# Designing a minibinder against a PqqD family peptide chaperone

The target is the HPr-rel-A system PqqD family peptide chaperone from Alphaproteobacteria.

Target sequence: MTQKIRRNDDVFTAPVDGTILLLNAETGSYHGLSPVASRIWELLADPTDETALVSQLLAEFAVTPEQCAREVTDFLAALRARGLIDET

Starting binder: SLEEKLRRLLRAAKRLVRNGEENLDELSPVLKRQFHKLKFATIKHIAENSKSPEVREEAKELFEELLEQVKDDIEEFSEDIAEVRAELAR

The predicted pose of the binder on its target:
Amino acid sequence: MTQKIRRNDDVFTAPVDGTILLLNAETGSYHGLSPVASRIWELLADPTDETALVSQLLAEFAVTPEQCAREVTDFLAALRARGLIDET
Amino acid sequence: SLEEKLRRLLRAAKRLVRNGEENLDELSPVLKRQFHKLKFATIKHIAENSKSPEVREEAKELFEELLEQVKDDIEEFSEDIAEVRAELAR
Repeated sequence: MTQKIRRNDDVFTAPVDGTILLLNAETGSYHGLSPVASRIWELLADPTDETALVSQLLAEFAVTPEQCAREVTDFLAALRARGLIDET
Repeated sequence: SLEEKLRRLLRAAKRLVRNGEENLDELSPVLKRQFHKLKFATIKHIAENSKSPEVREEAKELFEELLEQVKDDIEEFSEDIAEVRAELAR
């Protein structure tokens, strides 16, 4: 059984000048996202998993598999710590 | 419900407009211009989706406060302002 993750429904997403800003309506905190993080956030609109995220990002960005996996893992951990994703 | 989510978003928007940068949580740097645009985008979303007259009036009040904040840079945010005005007029 593959664990699925998606972005939390209480997080407001605003595209601003080619980047994404998040507002957590529950906590009132806001965050800016890098280009790669913005893409991960877009992919989290639908349930997915870490393997699928890495596969998609490797197809889109010129990064090594090791760098990509580390960045996905670190970013998901940061989102999880802030209550910005749901897991099933 | 949608309206409960919009009321929470309105509360968060009030924090953004009235409390400035105190709610920045580090994921990436956010420029002053981007922060102001987030405020406009948030108010626009509330105005676009809420059917509550109370929520819409509070959003209009917040918009006017934001206009005062950016008064020296109005031309920079002209499109954002026009979009919010259009939604508030509906």

All structures and changes in binding described here are computed predictions, not laboratory measurements.

## Round 1

The starting binder receives Arg11 to Asn, Phe35 to Leu and Leu38 to Ala. In helix 2, Phe35 and Leu38 both rest on target Tyr30, and Leu38 also meets target Leu21. Arg11, in helix 1, has no lasting contact.

Predicted binding is reduced, and the starting design remains the running best. The variant cannot be placed reliably, though alanine plausibly leaves a hydrophobic gap.

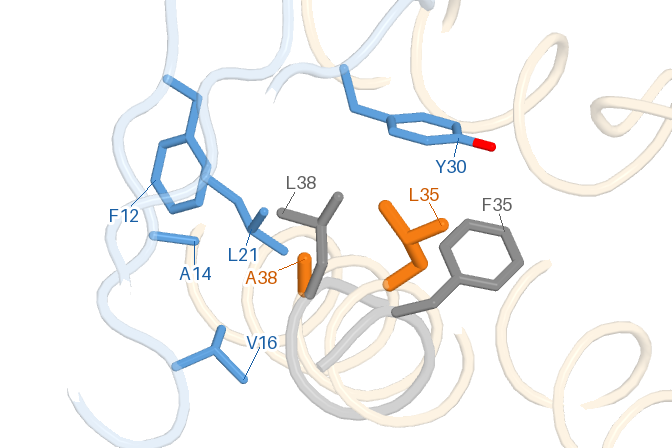
Leu38 to Ala and Phe35 to Leu, with old side chains gray, new ones orange, and target residues including Leu21 and Tyr30 blue. Each close-up shows one of several predicted models, with close polar atoms joined by dashes; the discussion ignores those that don't recur across predictions.

## Round 2

The substitutions are Arg15 to Tyr, Leu16 to Ile and Phe35 to Met. From helix 1, Arg15 hydrogen-bonds to the backbone of target Thr27, while Leu16 lies against target Leu23 and shares target Tyr30 with Phe35.

This is expected to be a weaker binder. No dependable pose emerges, but losing arginine's hydrogen bond or reshaping the leucine could each contribute.

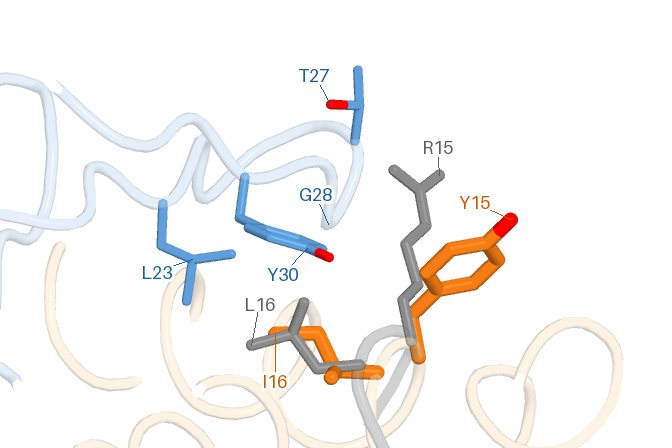
Leu16 to Ile and Arg15 to Tyr beside target Leu23, Thr27 and Tyr30.

## Round 3

This round combines Glu21 to Ile, Val30 to Tyr and Leu38 to Tyr. The first two are binder loop residues without steady contacts, whereas Leu38 sits on target Leu21 and Tyr30.

Predicted binding is greatly reduced, and the binder's placement is uncertain. Tyrosine's bulk and hydroxyl may fit poorly where Leu38 sat.

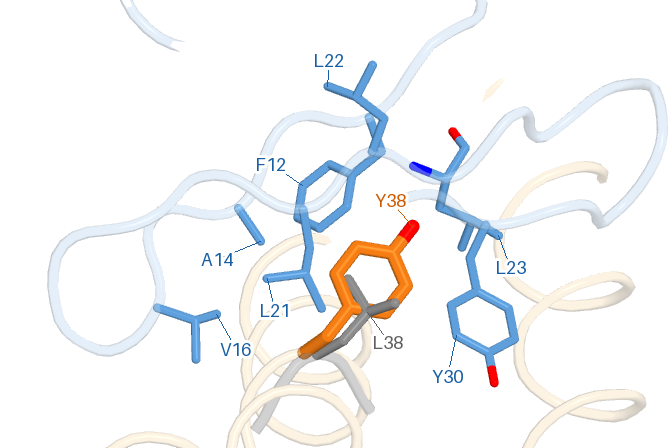
Leu38 to Tyr, overlaid on the earlier pose, among target Phe12, Leu21, Leu23 and Tyr30.

## Round 4

Next come Lys5 to Glu, Leu9 to Gln and Ser28 to Gly. In helix 1, Lys5 grazes target Asp9 and Asp10, and Leu9 covers target Phe12 and Ala25. Ser28, in the loop, has no regular partner.

A much weaker binder is expected, with no trustworthy pose. Possible causes are a negative charge beside the target's aspartates and a polar amide on a hydrophobic patch.

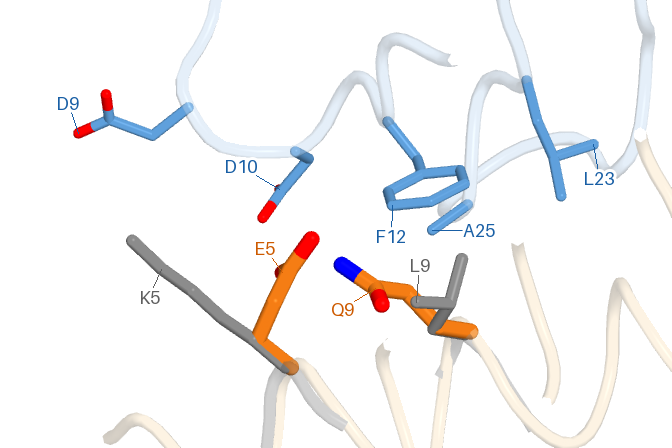
Leu9 to Gln and Lys5 to Glu, overlaid on the earlier pose, near target Asp9, Asp10, Phe12 and Ala25.

## Round 5

The binder takes Glu26 to Ser in the loop, with Phe35 to Val and Ile46 to Val in helix 2. Only Phe35 has a steady partner, target Tyr30.

Predicted binding is greatly improved, and all three substitutions enter the running best. Val35 still meets target Tyr30, while Ser26 and Val46 make no consistent contact, so the contacts do not explain the gain.

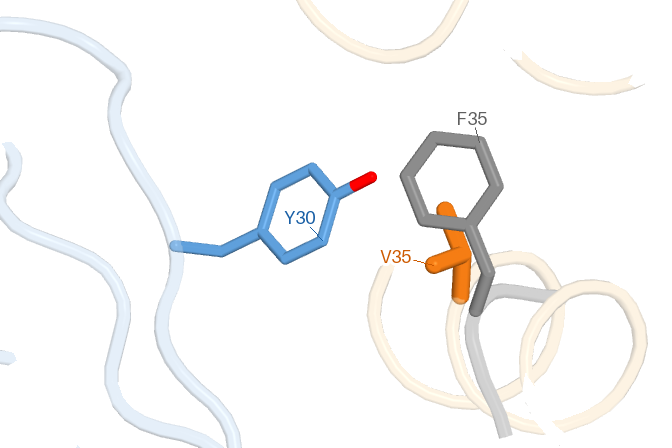
Phe35 to Val beside target Tyr30.

## Round 6

The substitutions are Leu9 to Met, Leu16 to Tyr and Ala41 to Asn. Leu9 rests on target Phe12, and Leu16 on target Leu23 and Tyr30. Ala41, in helix 2, brushes target Phe12 and Ala14.

Predicted binding is sharply reduced. With no reliable structure, one can only infer that longer or more polar side chains disturb this hydrophobic face.

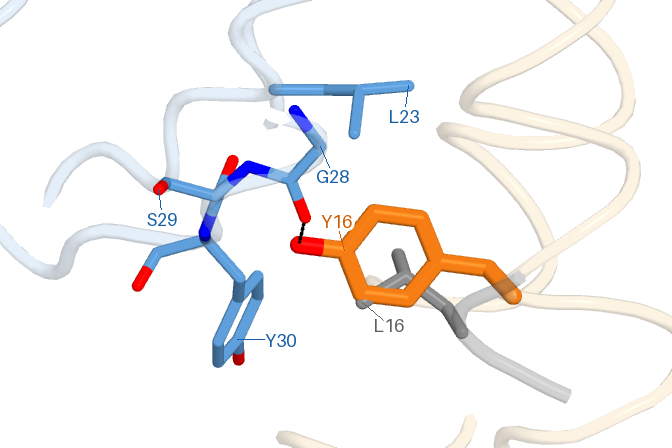
Leu16 to Tyr near target Leu23, Gly28, Ser29 and Tyr30.

## Round 7

This round tries Leu27 to Ile, Arg33 to Tyr and Val35 to His. The loop's Leu27 skims target Tyr30, Val35 leans on that ring, and Arg33 in helix 2 forms a salt bridge with target Asp17.

The variant is expected to be a far weaker binder, and its pose is unresolved. Tyrosine cannot keep the salt bridge, which may account for part of the loss.

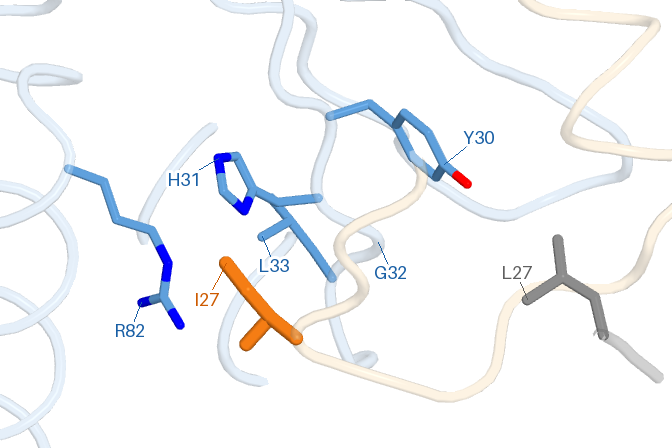
Leu27 to Ile, overlaid on the earlier pose, near target Tyr30, His31, Leu33 and Arg82.

## Round 8

Leu16 to His, Arg33 to Gln and Leu38 to Ile arrive together. Leu16 touches target Leu23 and Tyr30, Arg33 pairs with target Asp17, and Leu38 now reaches target Phe12, Leu21, Leu23 and Tyr30.

Predicted binding is greatly reduced, leaving no clear placement. Polarity at 16, lost charge at 33 and altered branching at 38 are all possible causes.

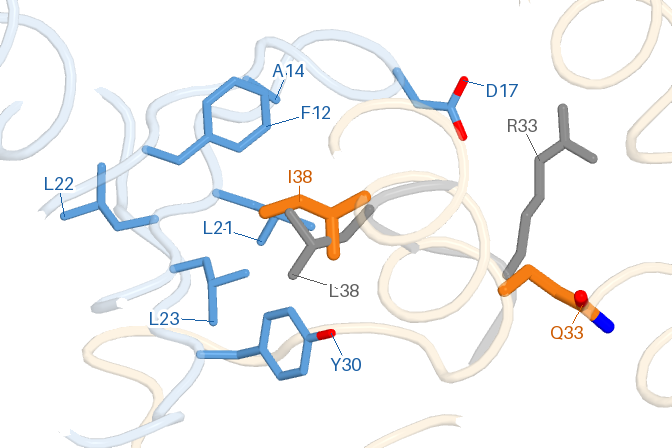
Leu38 to Ile and Arg33 to Gln with target Phe12, Asp17, Leu21 and Tyr30.

## Round 9

The substitutions are Arg8 to Val, Gln34 to Tyr and Leu38 to Phe. Arg8, in helix 1, makes a salt bridge with target Asp10. Gln34 lies on target Val16 and Leu21, a helical turn from where Leu38 meets target Phe12, Leu21, Leu23 and Tyr30.

A much weaker binder is expected. The pose is too uncertain to read, but valine removes a charge and the added rings may crowd helix 2's contact face.

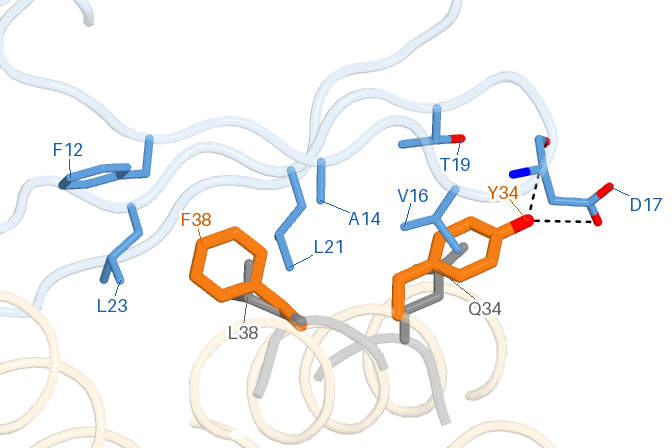
Leu38 to Phe and Gln34 to Tyr near target Phe12, Val16, Thr19 and Leu21.

## Round 10

The binder receives Leu31 to Ser, Val35 to Phe and Glu64 to Asp. Val35 contacts target Tyr30. Neither Leu31, in the loop, nor Glu64, in helix 3, steadily touches the target.

This is expected to be a much stronger binder, and it becomes the running best. The restored Phe35 rests on target Tyr30, while Ser31 and Asp64 find no steady partner.

The new contacts lie elsewhere in the loop: Asn23 meets target Tyr30, Asp25 forms a salt bridge with target Arg82, and Ser26 hydrogen-bonds to the backbone of target Gly32. Meanwhile, Lys37 loses its salt bridge to target Asp17, and Leu38 leaves target Phe12. Ser31 may let the loop settle along the target's strand, but no substitution is isolated.

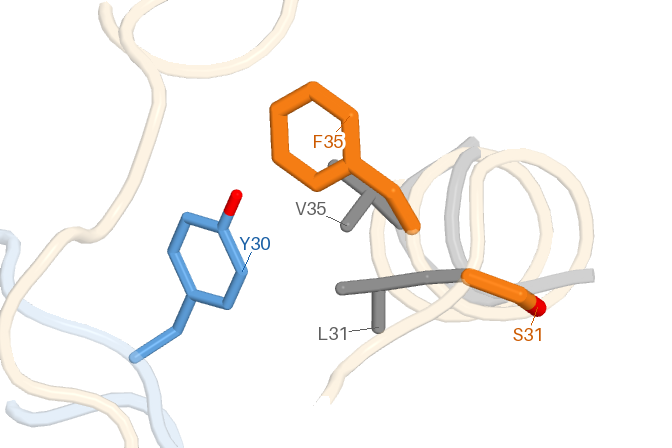
Val35 to Phe and Leu31 to Ser, shown with target Tyr30.

## Round 11

This round combines Glu21 to Leu, Ser28 to Arg and Leu38 to Phe. Glu21 grazes target Tyr30, and Leu38 sits on target Leu21 and Tyr30. Ser28 now touches target Leu33 and hydrogen-bonds to the backbones of target Gly32 and Ser34.

Predicted binding is greatly reduced. Binder Leu21 has no steady contact. Arg28 keeps the backbone bond to target Gly32, but leaves target Leu33 and merely rests against target Ser34. Phe38 spreads over target Phe12, Ala14, Val16 and Leu21 through Leu23, leaving Tyr30. Ser26 loses its hydrogen bond, and Thr42 parts from target Leu23. The larger residues may win local contact while displacing their neighbours.

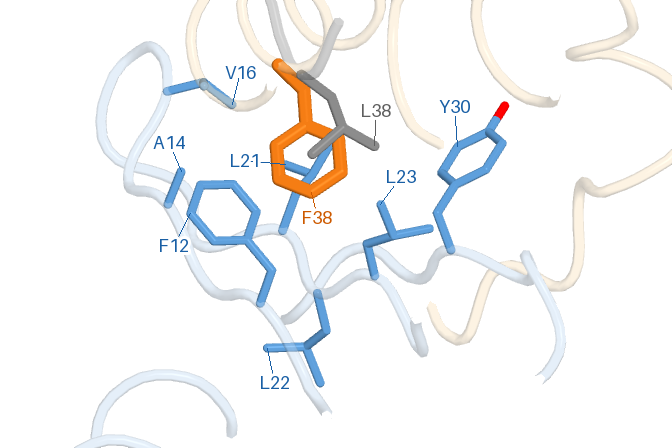
Leu38 to Phe among target Phe12, Ala14, Val16, Leu21, Leu23 and Tyr30.

## Round 12

Helix 2 takes Gln34 to Leu, Phe35 to Met and Lys37 to His. Gln34 touches target Val16 and hydrogen-bonds to target Thr19, Phe35 meets target Tyr30, and Lys37 lies along target Val16 and Asp17.

A weaker binder is expected. The new residues keep target Val16 and Tyr30 but give up Thr19 and Asp17. Leu38 gains target Phe12 and Leu23, and Ala41 gains target Phe12, while Leu16 loses target Leu23 and Asn23 loses target Tyr30. Packing seems to shift toward helix 2 at the expense of helix 1 and the loop.

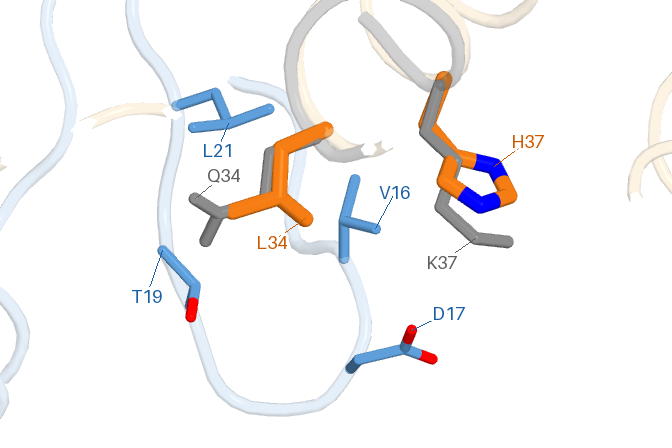
Gln34 to Leu and Lys37 to His beside target Val16, Asp17, Thr19 and Leu21.

## Round 13

The substitutions are Leu27 to Asp, Gln34 to Ala and Phe35 to Thr. Leu27 nestles against target His31, Leu33 and Arg82. Gln34 engages target Val16 and Thr19, and Phe35 meets target Tyr30.

Predicted binding is essentially unchanged, so the running best stays. Asp27 forms a salt bridge with target Arg82, Thr35 both touches and hydrogen-bonds to target Tyr30, and Ala34 only brushes target Val16 and Leu21. Ser26 gains target His31 and Leu38 gains target Phe12, but Ser28 loses target Gly32 and Leu33. The new polar interactions may offset the losses.

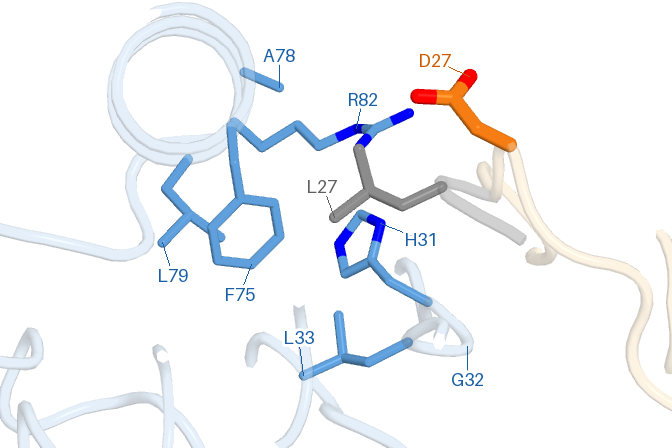
Leu27 to Asp near target His31, Leu33 and Arg82.

## Round 14

Next are Leu9 to Ile, Phe35 to Gly and His45 to Asn. Leu9 covers target Phe12, Leu23 and Ala25, Phe35 lies on target Tyr30, and His45 in helix 2 touches target Phe12.

Predicted binding is reduced. Ile9 only skims target Ala25, and Gly35 scarcely reaches target Leu21, while Asn45 retains target Phe12. Lost hydrophobic packing probably outweighs the added contacts of Ser28 with target Ser34 and Leu38 with target Phe12.

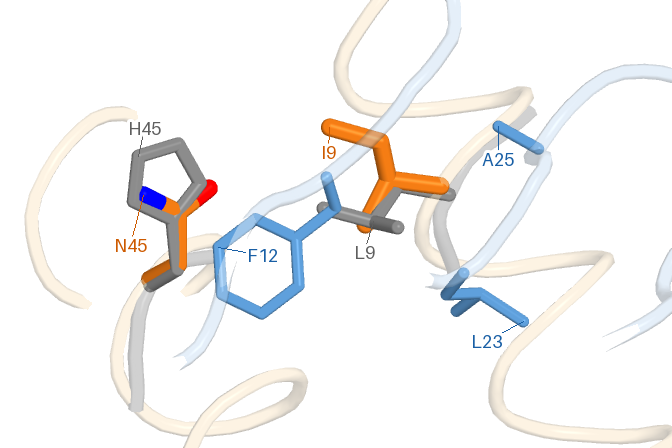
Leu9 to Ile and His45 to Asn with target Phe12, Leu23 and Ala25.

## Round 15

This round tries Arg8 to Tyr, Leu9 to Arg and Gln34 to Asn. Arg8 pairs with target Asp10, Leu9 sits on target Phe12, Leu23 and Ala25, and Gln34 contacts target Val16 and Thr19.

The result is expected to be a far weaker binder. Tyr8 just grazes target Ala25, Arg9 keeps only target Phe12, and Asn34 only target Val16. The missing salt bridge and a charge on the hydrophobic patch are likely causes, since round 13 tolerates losing the bond to target Thr19.

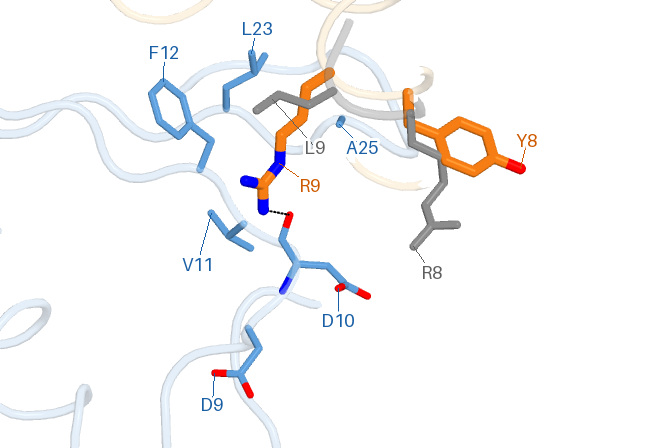
Leu9 to Arg and Arg8 to Tyr near target Asp10, Phe12, Leu23 and Ala25.

## Round 16

The binder takes Arg8 to Tyr, Leu27 to Asn and His45 to Phe. Arg8 bridges to target Asp10, Leu27 rests on target His31, Leu33 and Arg82, and His45 meets target Phe12.

Predicted binding is greatly reduced. Phe45 keeps target Phe12, but Tyr8 only brushes target Ala25 and Asn27 has no stable contact. Asp25 loses its salt bridge, Ser26 its hydrogen bond, and Leu9 its contact with target Leu23. The loop may loosen because asparagine offers neither leucine's packing nor aspartate's charge.

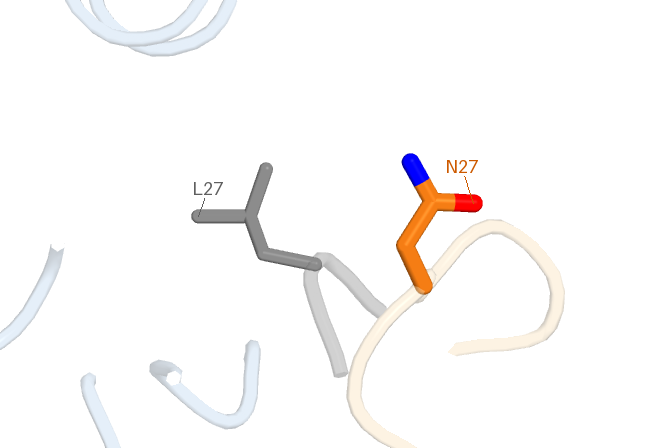
Leu27 to Asn, with the old binder overlaid on the new pose and no target residue near enough to draw.

## Round 17

The substitutions are Glu22 to Phe, Leu38 to Met and Thr42 to Leu. The loop's Glu22 skims target Tyr30. In helix 2, Leu38 contacts target Leu21 and Tyr30, and Thr42 contacts target Phe12 and Leu23.

A much weaker binder is expected. The new residues keep the same partners, yet Leu9 loses target Leu23 and Ala12 loses target Ala25. Extra bulk on helix 2 may lift helix 1 away.

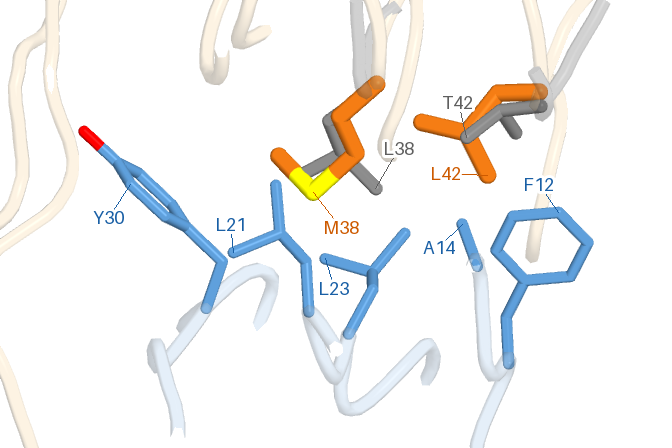
Leu38 to Met and Thr42 to Leu against target Phe12, Leu21, Leu23 and Tyr30.

## The final design

The best design overall comes from round 10, with predicted binding greatly improved over the start. It carries Glu26 to Ser, Leu31 to Ser, Ile46 to Val and Glu64 to Asp.

Final binder: SLEEKLRRLLRAAKRLVRNGEENLDSLSPVSKRQFHKLKFATIKHVAENSKSPEVREEAKELFDELLEQVKDDIEEFSEDIAEVRAELAR

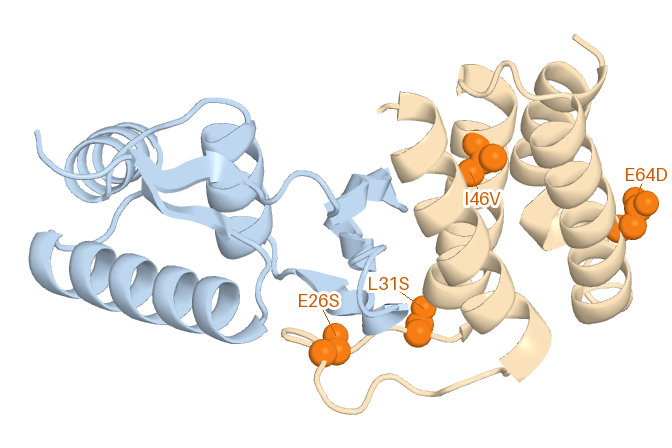
The final complex, with the target pale blue, the binder pale orange and side chains that differ from the start as orange spheres.

## What this target wants from a binder

Because substitutions always come in groups, preferences at single positions are inferences. The predictions favor leucines at binder positions 9, 16 and 38, covering the hydrophobic strand surface of target Phe12, Leu21, Leu23 and Tyr30, with compact Ala12 and Thr42 alongside. Every variant replacing one of these leucines has reduced predicted binding, even with isoleucine or methionine.

Around that patch, the predictions favor complementary charges: binder Arg8 against target Asp10, Arg33 against target Asp17, and Asp25 against target Arg82. They also favor a loop lying along target Tyr30 through Ser34, with binder Asn23, Ser26 and Ser28 hydrogen-bonding to its backbone.

Some positions allow alternatives. Binder position 27 can pack as leucine or pair with target Arg82 as aspartate. Position 35 meets target Tyr30 as phenylalanine, valine or threonine, depending on the accompanying substitutions.

The predictions disfavor removing the arginine salt bridges, putting polar residues in place of the central leucines, and adding aromatic bulk at binder position 38, where touching more of the target does not ensure stronger predicted binding.